# Fitting a nanobody to an archaeal ACT domain-containing protein

This site on an archaeal ACT domain-containing protein posed a problem of mixed chemistry. Lysines, arginines and glutamates lay close to hydrophobic side chains and exposed backbone, so a nanobody had to cover the nonpolar patches without leaving charges unpartnered. All structures and changes in binding described here were computed, and none was measured.

Target sequence: MQEIQVLVKDKPGELARVTEILGDHGINIRGISSDTRKRGDSFLRIVVNKEDQEKATSLLSISGGYKVKTNTLLFLSLINRPGELAKVAKLLAKQGINVESIYLRGSKKGLSGRPETEVVMNVSDLSGAQKLLKSFVVKK

Starting nanobody: QVQLQESGGGLVQAGGSLRLSCAASGNTFSFNRMGWYRQAPGKEREFVAGIFGVDANYADSVKGRFTISRDNAKNTVYLQMNSLKPEDTAVYYCAAQEGIEGPAYWGQGTQVTVSS

Predicted complex (target, then binder):
Amino acid sequence: MQEIQVLVKDKPGELARVTEILGDHGINIRGISSDTRKRGDSFLRIVVNKEDQEKATSLLSISGGYKVKTNTLLFLSLINRPGELAKVAKLLAKQGINVESIYLRGSKKGLSGRPETEVVMNVSDLSGAQKLLKSFVVKK
Amino acid sequence: QVQLQESGGGLVQAGGSLRLSCAASGNTFSFNRMGWYRQAPGKEREFVAGIFGVDANYADSVKGRFTISRDNAKNTVYLQMNSLKPEDTAVYYCAAQEGIEGPAYWGQGTQVTVSS
Repeated sequence: MQEIQVLVKDKPGELARVTEILGDHGINIRGISSDTRKRGDSFLRIVVNKEDQEKATSLLSISGGYKVKTNTLLFLSLINRPGELAKVAKLLAKQGINVESIYLRGSKKGLSGRPETEVVMNVSDLSGAQKLLKSFVVKK
Repeated sequence: QVQLQESGGGLVQAGGSLRLSCAASGNTFSFNRMGWYRQAPGKEREFVAGIFGVDANYADSVKGRFTISRDNAKNTVYLQMNSLKPEDTAVYYCAAQEGIEGPAYWGQGTQVTVSS
């Protein structure tokens, strides 16, 4: 599953246009964020279901006329307990791995008998993070 | 595909002990979430003990009597059952799950019978 980065103008209505293009074609948005650093220099970061990734990318780039980039996401499942995310963040920091975006998703009880939260992130070193966090990695 | 095989069940007197083993094969990631469930006749399968990485969790009815552990080198999960009671009588199933939303894999079960 990939994060889709969409370069947009920093003006009203860009989020509405991007989400309308995807919605009109039945594509569910699983995660979205905006990084507005400078006037006229903004990113939308969008996560969709794996089966919709190519369609979403094509719709936004070709039909929408947007400049689009994709990044492979890291999937983790953590015990839904205070401090569990901080533990992971500290491990990544010690190895110099930057978390560029992060999404928290719903909670579910797994076979361990504890509630778990799915954490989805874009990191600067995917393979390094996968090795470091092997016990938390979710196969997607 | 993950295959799970339980062993170590049997007949034991109340107060006794048994150690169950669950050997797993076929997938290197499926062992992060493993657990033991049990099913008595006419009842639904219930959670007994689970392990997520190194974090163990127990049903209240077995806490202090049962210990779950794992040997990653052997791809094996154990359930040490001490101070067994007649109400612990059930078929015990090993389970493994790759991801929280992924398919669960189950063994065929091993019978534990605790006589009074």

Numbering runs sequentially along each chain, without an antibody numbering scheme. Substituted residues always belong to the nanobody, and the residues they contact belong to the target. Each trial was compared with the baseline, the best design up to that point.

## Trial 1: Ile51 to Asn, Gln97 to Met

Ile51 in CDR2 only grazed the target's Ser112, while Gln97 in CDR3 packed against Leu111 and hydrogen-bonded to its backbone. Predicted binding was weaker, and the baseline stood. No reliable pose emerged. Methionine cannot replace an amide's hydrogen bonding, but asparagine may equally have unsettled CDR2.

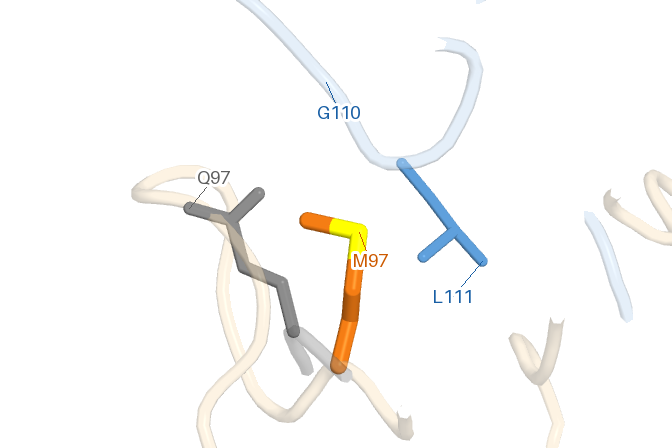
Gln97 to Met near Gly110 and Leu111, with the old side chain gray, the new one orange and the target's residues blue. Dashes in these pictures mark polar contacts in a single prediction; the text follows the consensus of the predictions, so the two can differ.

## Trial 2: Phe52 to Gln, Asp55 to Phe

In CDR2, Phe52 lay against the target's Ile79, Glu116 and Phe136. Asp55 touched Ile79 and formed salt bridges with Arg81 and Arg114. The variant was predicted to bind more weakly and was dropped. Its placement was uncertain, though leaving the arginines without their acidic partner was a plausible cost.

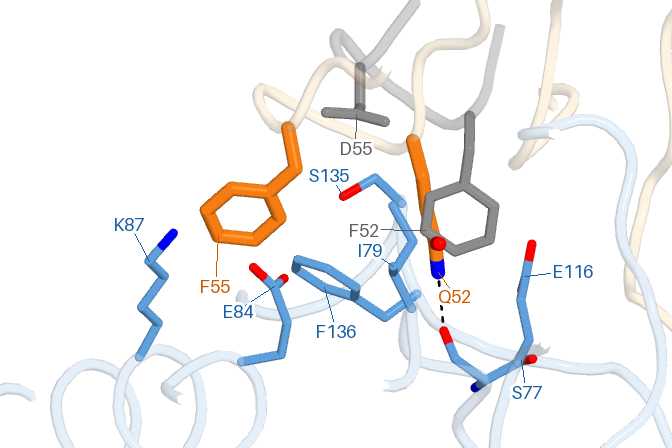
Phe52 to Gln and Asp55 to Phe, with target residues including Ile79, Glu116 and Phe136.

## Trial 3: Asp55 to Tyr, Gly99 to Pro

Asp55 paired with the target's arginines, and Gly99 in CDR3 brushed Val138. Together the substitutions were predicted to be harmful and were not kept. The model found no convincing arrangement. Either the missing charge or proline's restriction of the loop could have been responsible.

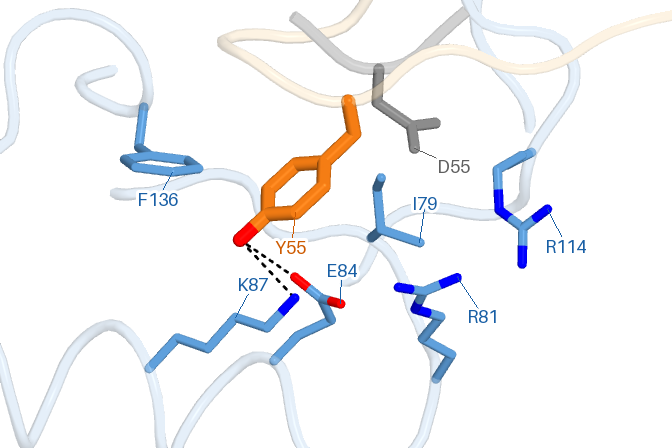
Asp55 to Tyr beside the target's Ile79, Arg81 and Arg114.

## Trial 4: Phe52 to Ile, Ile100 to Ser

Phe52 covered the patch around the target's Ile79, and Ile100 in CDR3 rested on Lys108 and Glu116. The pair was predicted to be harmless but no real gain, so the baseline remained.

The nanobody shifted, bringing Ile52 onto the target's Leu111 and Ser112, while Ser100 hydrogen-bonded to Glu118. The nanobody's Asn32 and Arg33 gained hydrogen bonds to target backbone, but its Tyr37 lost one. Gains and losses apparently balanced.

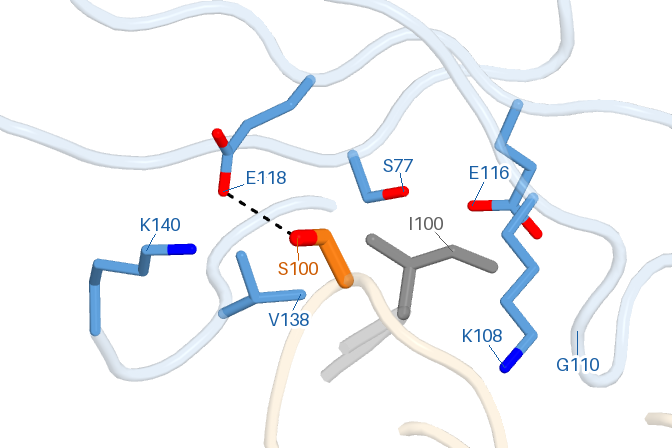
Ile100 to Ser, with target residues including Lys108, Glu116 and Glu118.

## Trial 5: Gly50 to Leu

Gly50 in CDR2 made glancing contact with the target's Leu111 and Ser112. Leucine weakened predicted binding and was discarded. No dependable pose was found, but the glycine had probably left room that the target's loop needed.

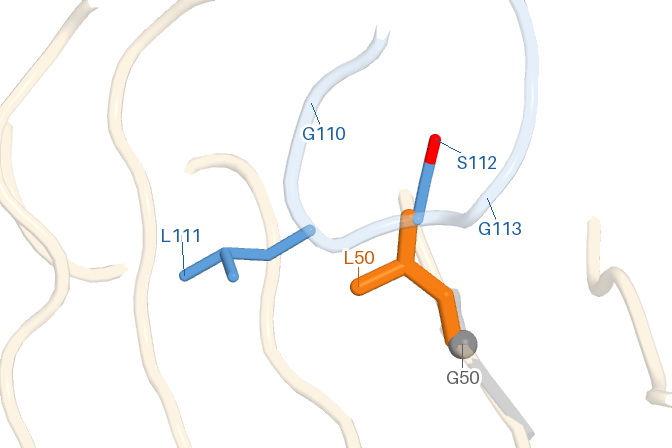
Gly50 to Leu, overlaid on the earlier pose beside the target's Gly110 through Gly113.

## Trial 6: Phe29 to Tyr, Ala95 to Glu

Phe29 in CDR1 leaned on the target's Lys134, and Ala95 in CDR3 on Leu111. This design was predicted to bind more weakly and was set aside. It had no trustworthy pose. Burying a carboxylate against leucine seemed the likelier difficulty, although neither substitution was tried alone.

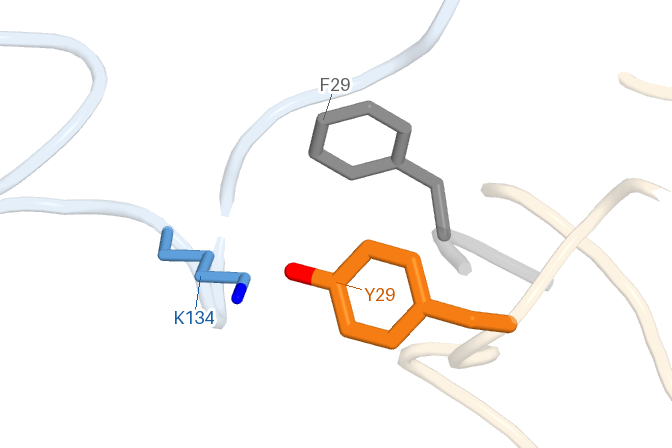
Phe29 to Tyr, overlaid on the earlier pose beside the target's Lys134.

## Trial 7: Gly35 to Arg

Gly35 in CDR1 sat at the edge of contact with the target's Leu111. Arginine was predicted to be harmful, leaving the baseline unchanged. The complex could not be modelled with confidence. A long side chain may have crowded the space that the leucine occupied.

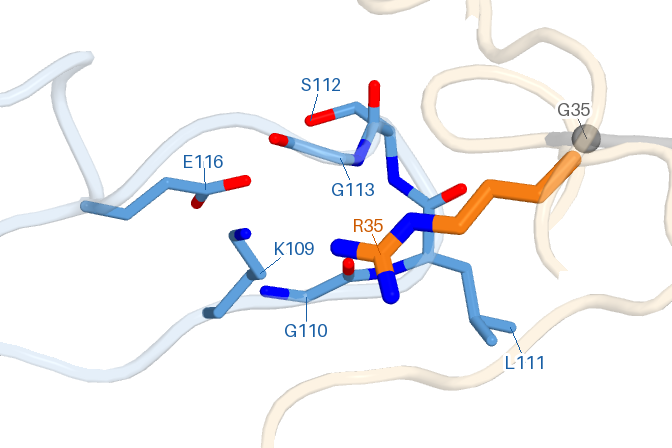
Gly35 to Arg, overlaid on the earlier pose near target residues including Leu111 and Glu116.

## Trial 8: Gly35 to Leu, Phe52 to Tyr

Gly35 bordered the target's Leu111, and Phe52 met Ile79, Glu116 and Phe136. Predicted binding was weaker, and neither substitution was retained. The pose was unresolved. Setbacks with both charged and nonpolar residues at position 35 suggested a size limit, although Tyr52 may have contributed here.

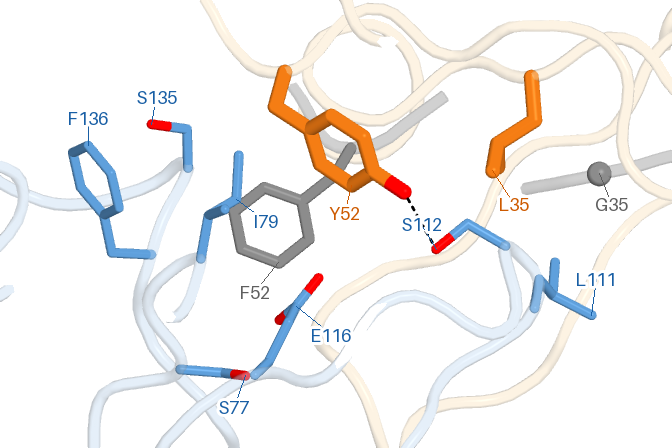
Phe52 to Tyr and Gly35 to Leu, with target residues including Ile79, Leu111 and Phe136.

## Trial 9: Asp55 to Asn, Ala96 to Trp, Gly99 to Trp

Asp55 supplied salt bridges to the target's arginines, while Ala96 and Gly99 in CDR3 lightly touched Leu111 and Val138, respectively. The combination was predicted to bind more weakly and was abandoned. No credible pose was available to separate the lost charge from the tryptophans' bulk.

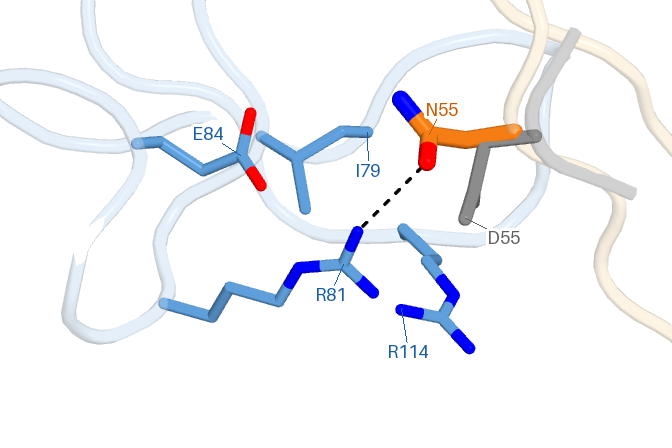
Asp55 to Asn near the target's Ile79, Arg81, Glu84 and Arg114.

## Trial 10: Phe29 to Ile, Ile51 to Phe, Glu98 to Arg

Phe29 packed on the target's Lys134, Ile51 skimmed Ser112, and Glu98 in CDR3 just reached Lys139. These substitutions were predicted to be harmful as a set, and the baseline held. Without a secure pose, the cause remained open. Repulsion between the new arginine and the target's lysines was one possibility.

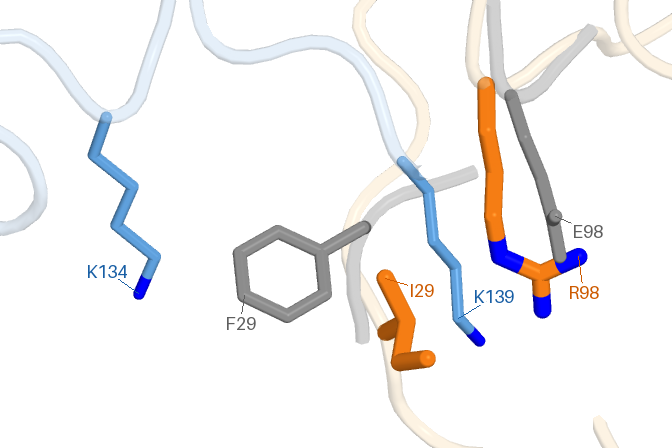
Phe29 to Ile and Glu98 to Arg, overlaid on the earlier pose with the target's Lys134 and Lys139.

## Trial 11: Arg33 to Ser, Ala56 to Pro

Arg33 in CDR1 hydrogen-bonded to the target's Ser77 and formed a salt bridge with Glu116. Ala56 in CDR2 hardly touched Arg114. Predicted binding was stronger, and this design became the baseline.

Ser33 hydrogen-bonded to the target's Glu116 and to the backbone of Leu111 and Ser112, and the backbone of Pro56 bonded to Arg114. The nanobody's Phe52 gained packing on Ser77 and Leu78, though its Gln97 lost the hydrogen bond to Leu111. The smaller serine may have allowed a closer fit, or proline may have steadied CDR2.

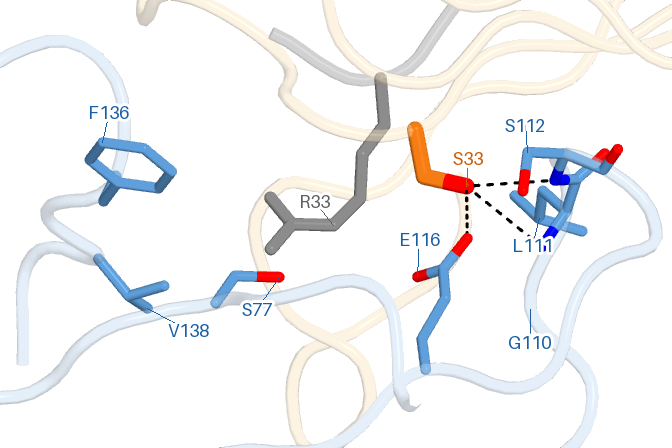
Arg33 to Ser, with target residues including Ser77, Leu111, Ser112 and Glu116.

## Trial 12: Asn32 to Asp, Ile100 to Asn

Asn32 in CDR1 touched the target's Ser77 and hydrogen-bonded to the backbone of Ser135. Ile100 lay across Lys108, Glu116 and Thr117. The variant was predicted to bind more weakly and was not adopted. Its pose was doubtful, but aspartate cannot donate a hydrogen bond to a backbone carbonyl as asparagine can, which may have mattered.

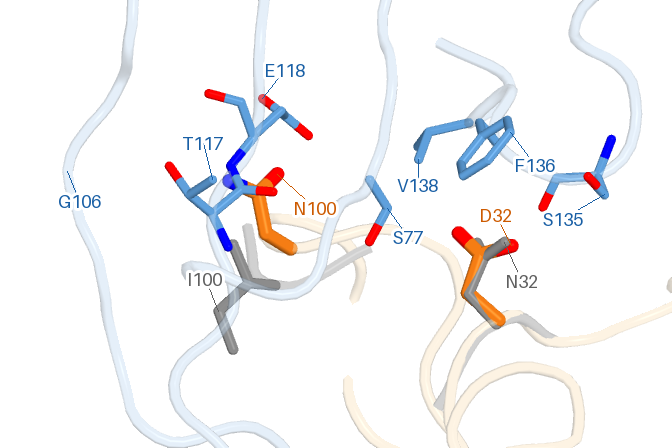
Ile100 to Asn and Asn32 to Asp, overlaid on the earlier pose near target residues including Thr117 and Ser135.

## Trial 13: Glu101 to Tyr

Glu101 in CDR3 formed a salt bridge with the target's Lys108 but also pressed against Glu118. Tyrosine was predicted to be helpful and entered the baseline.

Tyr101 packed on the target's Arg105, Lys108 and Glu118 and hydrogen-bonded to the backbone of Gly106. The nanobody's Asn32 also gained contact with Phe136. Broader packing and relief from a neighboring like charge probably outweighed the lost salt bridge.

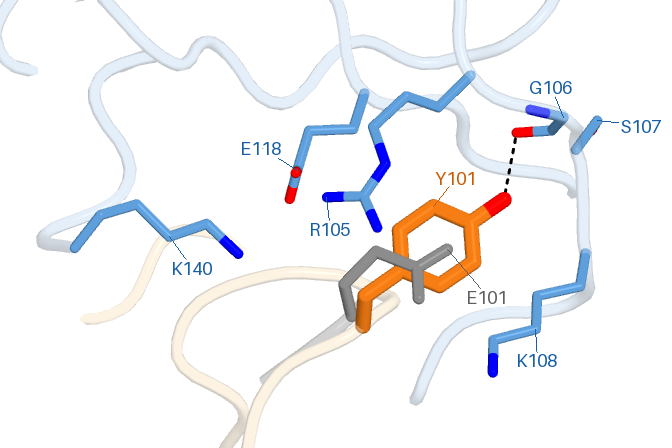
Glu101 to Tyr among target residues including Arg105, Gly106, Lys108 and Glu118.

## Trial 14: Phe52 to His, Ile100 to Val

Phe52 now rested on the target's Ser77, Leu78, Ile79 and Glu116. Ile100 packed on Lys108, Glu116 and Thr117, with its backbone hydrogen-bonded to Lys108. The design was predicted to bind more tightly, and both substitutions were carried forward.

His52 kept the packing and added a hydrogen bond to the target's Ser77. Val100 kept its packing partners but not the hydrogen bond. Elsewhere on the nanobody, the backbone of Asp55 bonded to Arg114, while Ser33 lost its bonds to target backbone. A compact polar ring plausibly suited this partly polar patch, though valine's share was unknown.

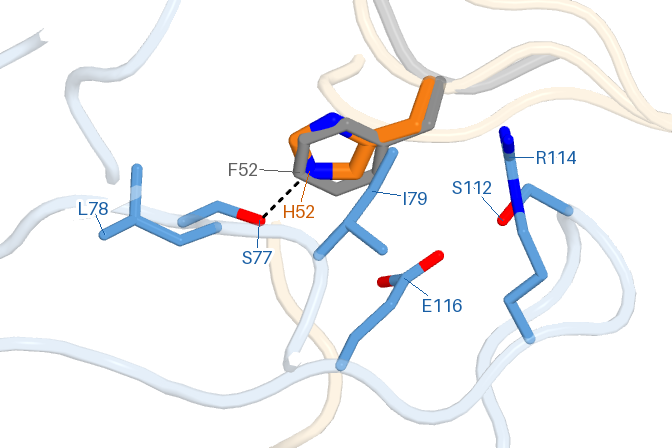
Phe52 to His, with target residues including Ser77, Leu78, Ile79 and Glu116.

## Trial 15: Asn32 to Gln, Gly53 to Val, Glu98 to Ala

Asn32 touched the target's Ser77 and hydrogen-bonded to the backbone from Ser135 to Val137. Gly53 in CDR2 had no steady partner, and Glu98 grazed Val138 and Lys139. Predicted binding was stronger, making this the new baseline.

Gln32 retained bonds to the target's Ser135 and Val137 and packed on Phe136. Val53 covered Ser135 and Phe136, while Ala98 stayed peripheral. The nanobody's His52 also reached Phe136 and the backbone of Ser77. Enclosing the target's phenylalanine was a likely benefit, but no substitution was isolated.

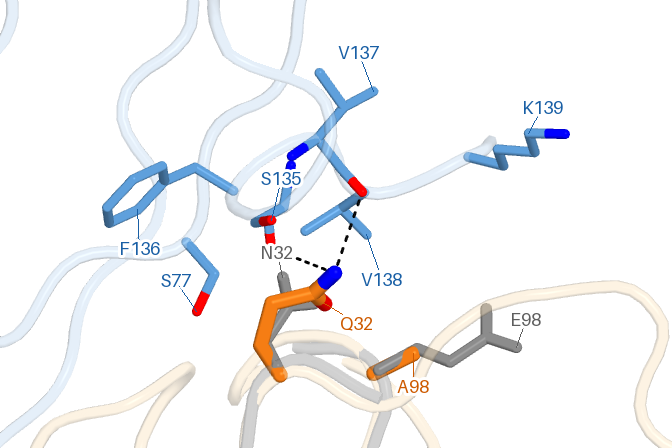
Asn32 to Gln and Glu98 to Ala near the target's Ser77 and Ser135 through Lys139.

## The resulting design

The design from trial 15 was the best overall. It was predicted to bind far more tightly than the starting nanobody, with moderate confidence in the modelled interface.

Final nanobody: QVQLQESGGGLVQAGGSLRLSCAASGNTFSFQSMGWYRQAPGKEREFVAGIHVVDPNYADSVKGRFTISRDNAKNTVYLQMNSLKPEDTAVYYCAAQAGVYGPAYWGQGTQVTVSS

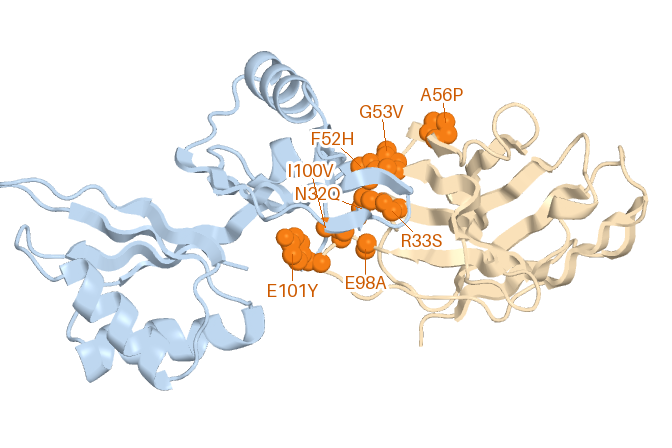
The whole final complex, with the target pale blue, the nanobody pale orange and side chains that differ from the start as orange spheres.

## What this target wants from a binder

The predictions favored a close fit around the target's Leu111 loop, formed by the nanobody's Tyr37, Phe47, Asn57, Ala95 and Gln97, with glycine left at positions 35 and 50. They also favored keeping Asp55 opposite the target's Arg81 and Arg114, although it was never replaced alone.

The clearest single preference was for tyrosine over glutamate at nanobody position 101, facing the target's Arg105, Lys108 and Glu118. Support for the other choices came from combinations. Around the target's Ser77, Ile79 and Phe136, the predictions favored an amide at nanobody position 32, a polar ring at 52 and a small hydrophobic side chain at 53. Near the target's Glu116 and Arg114, they favored the nanobody's Ser33, Pro56 and Val100.

Bulk or charge beside the target's Leu111 appeared best avoided. Salt bridges needed judging in context, since predicted binding strengthened when those made by the nanobody's Arg33 and Glu101 gave way to hydrogen bonds and packing.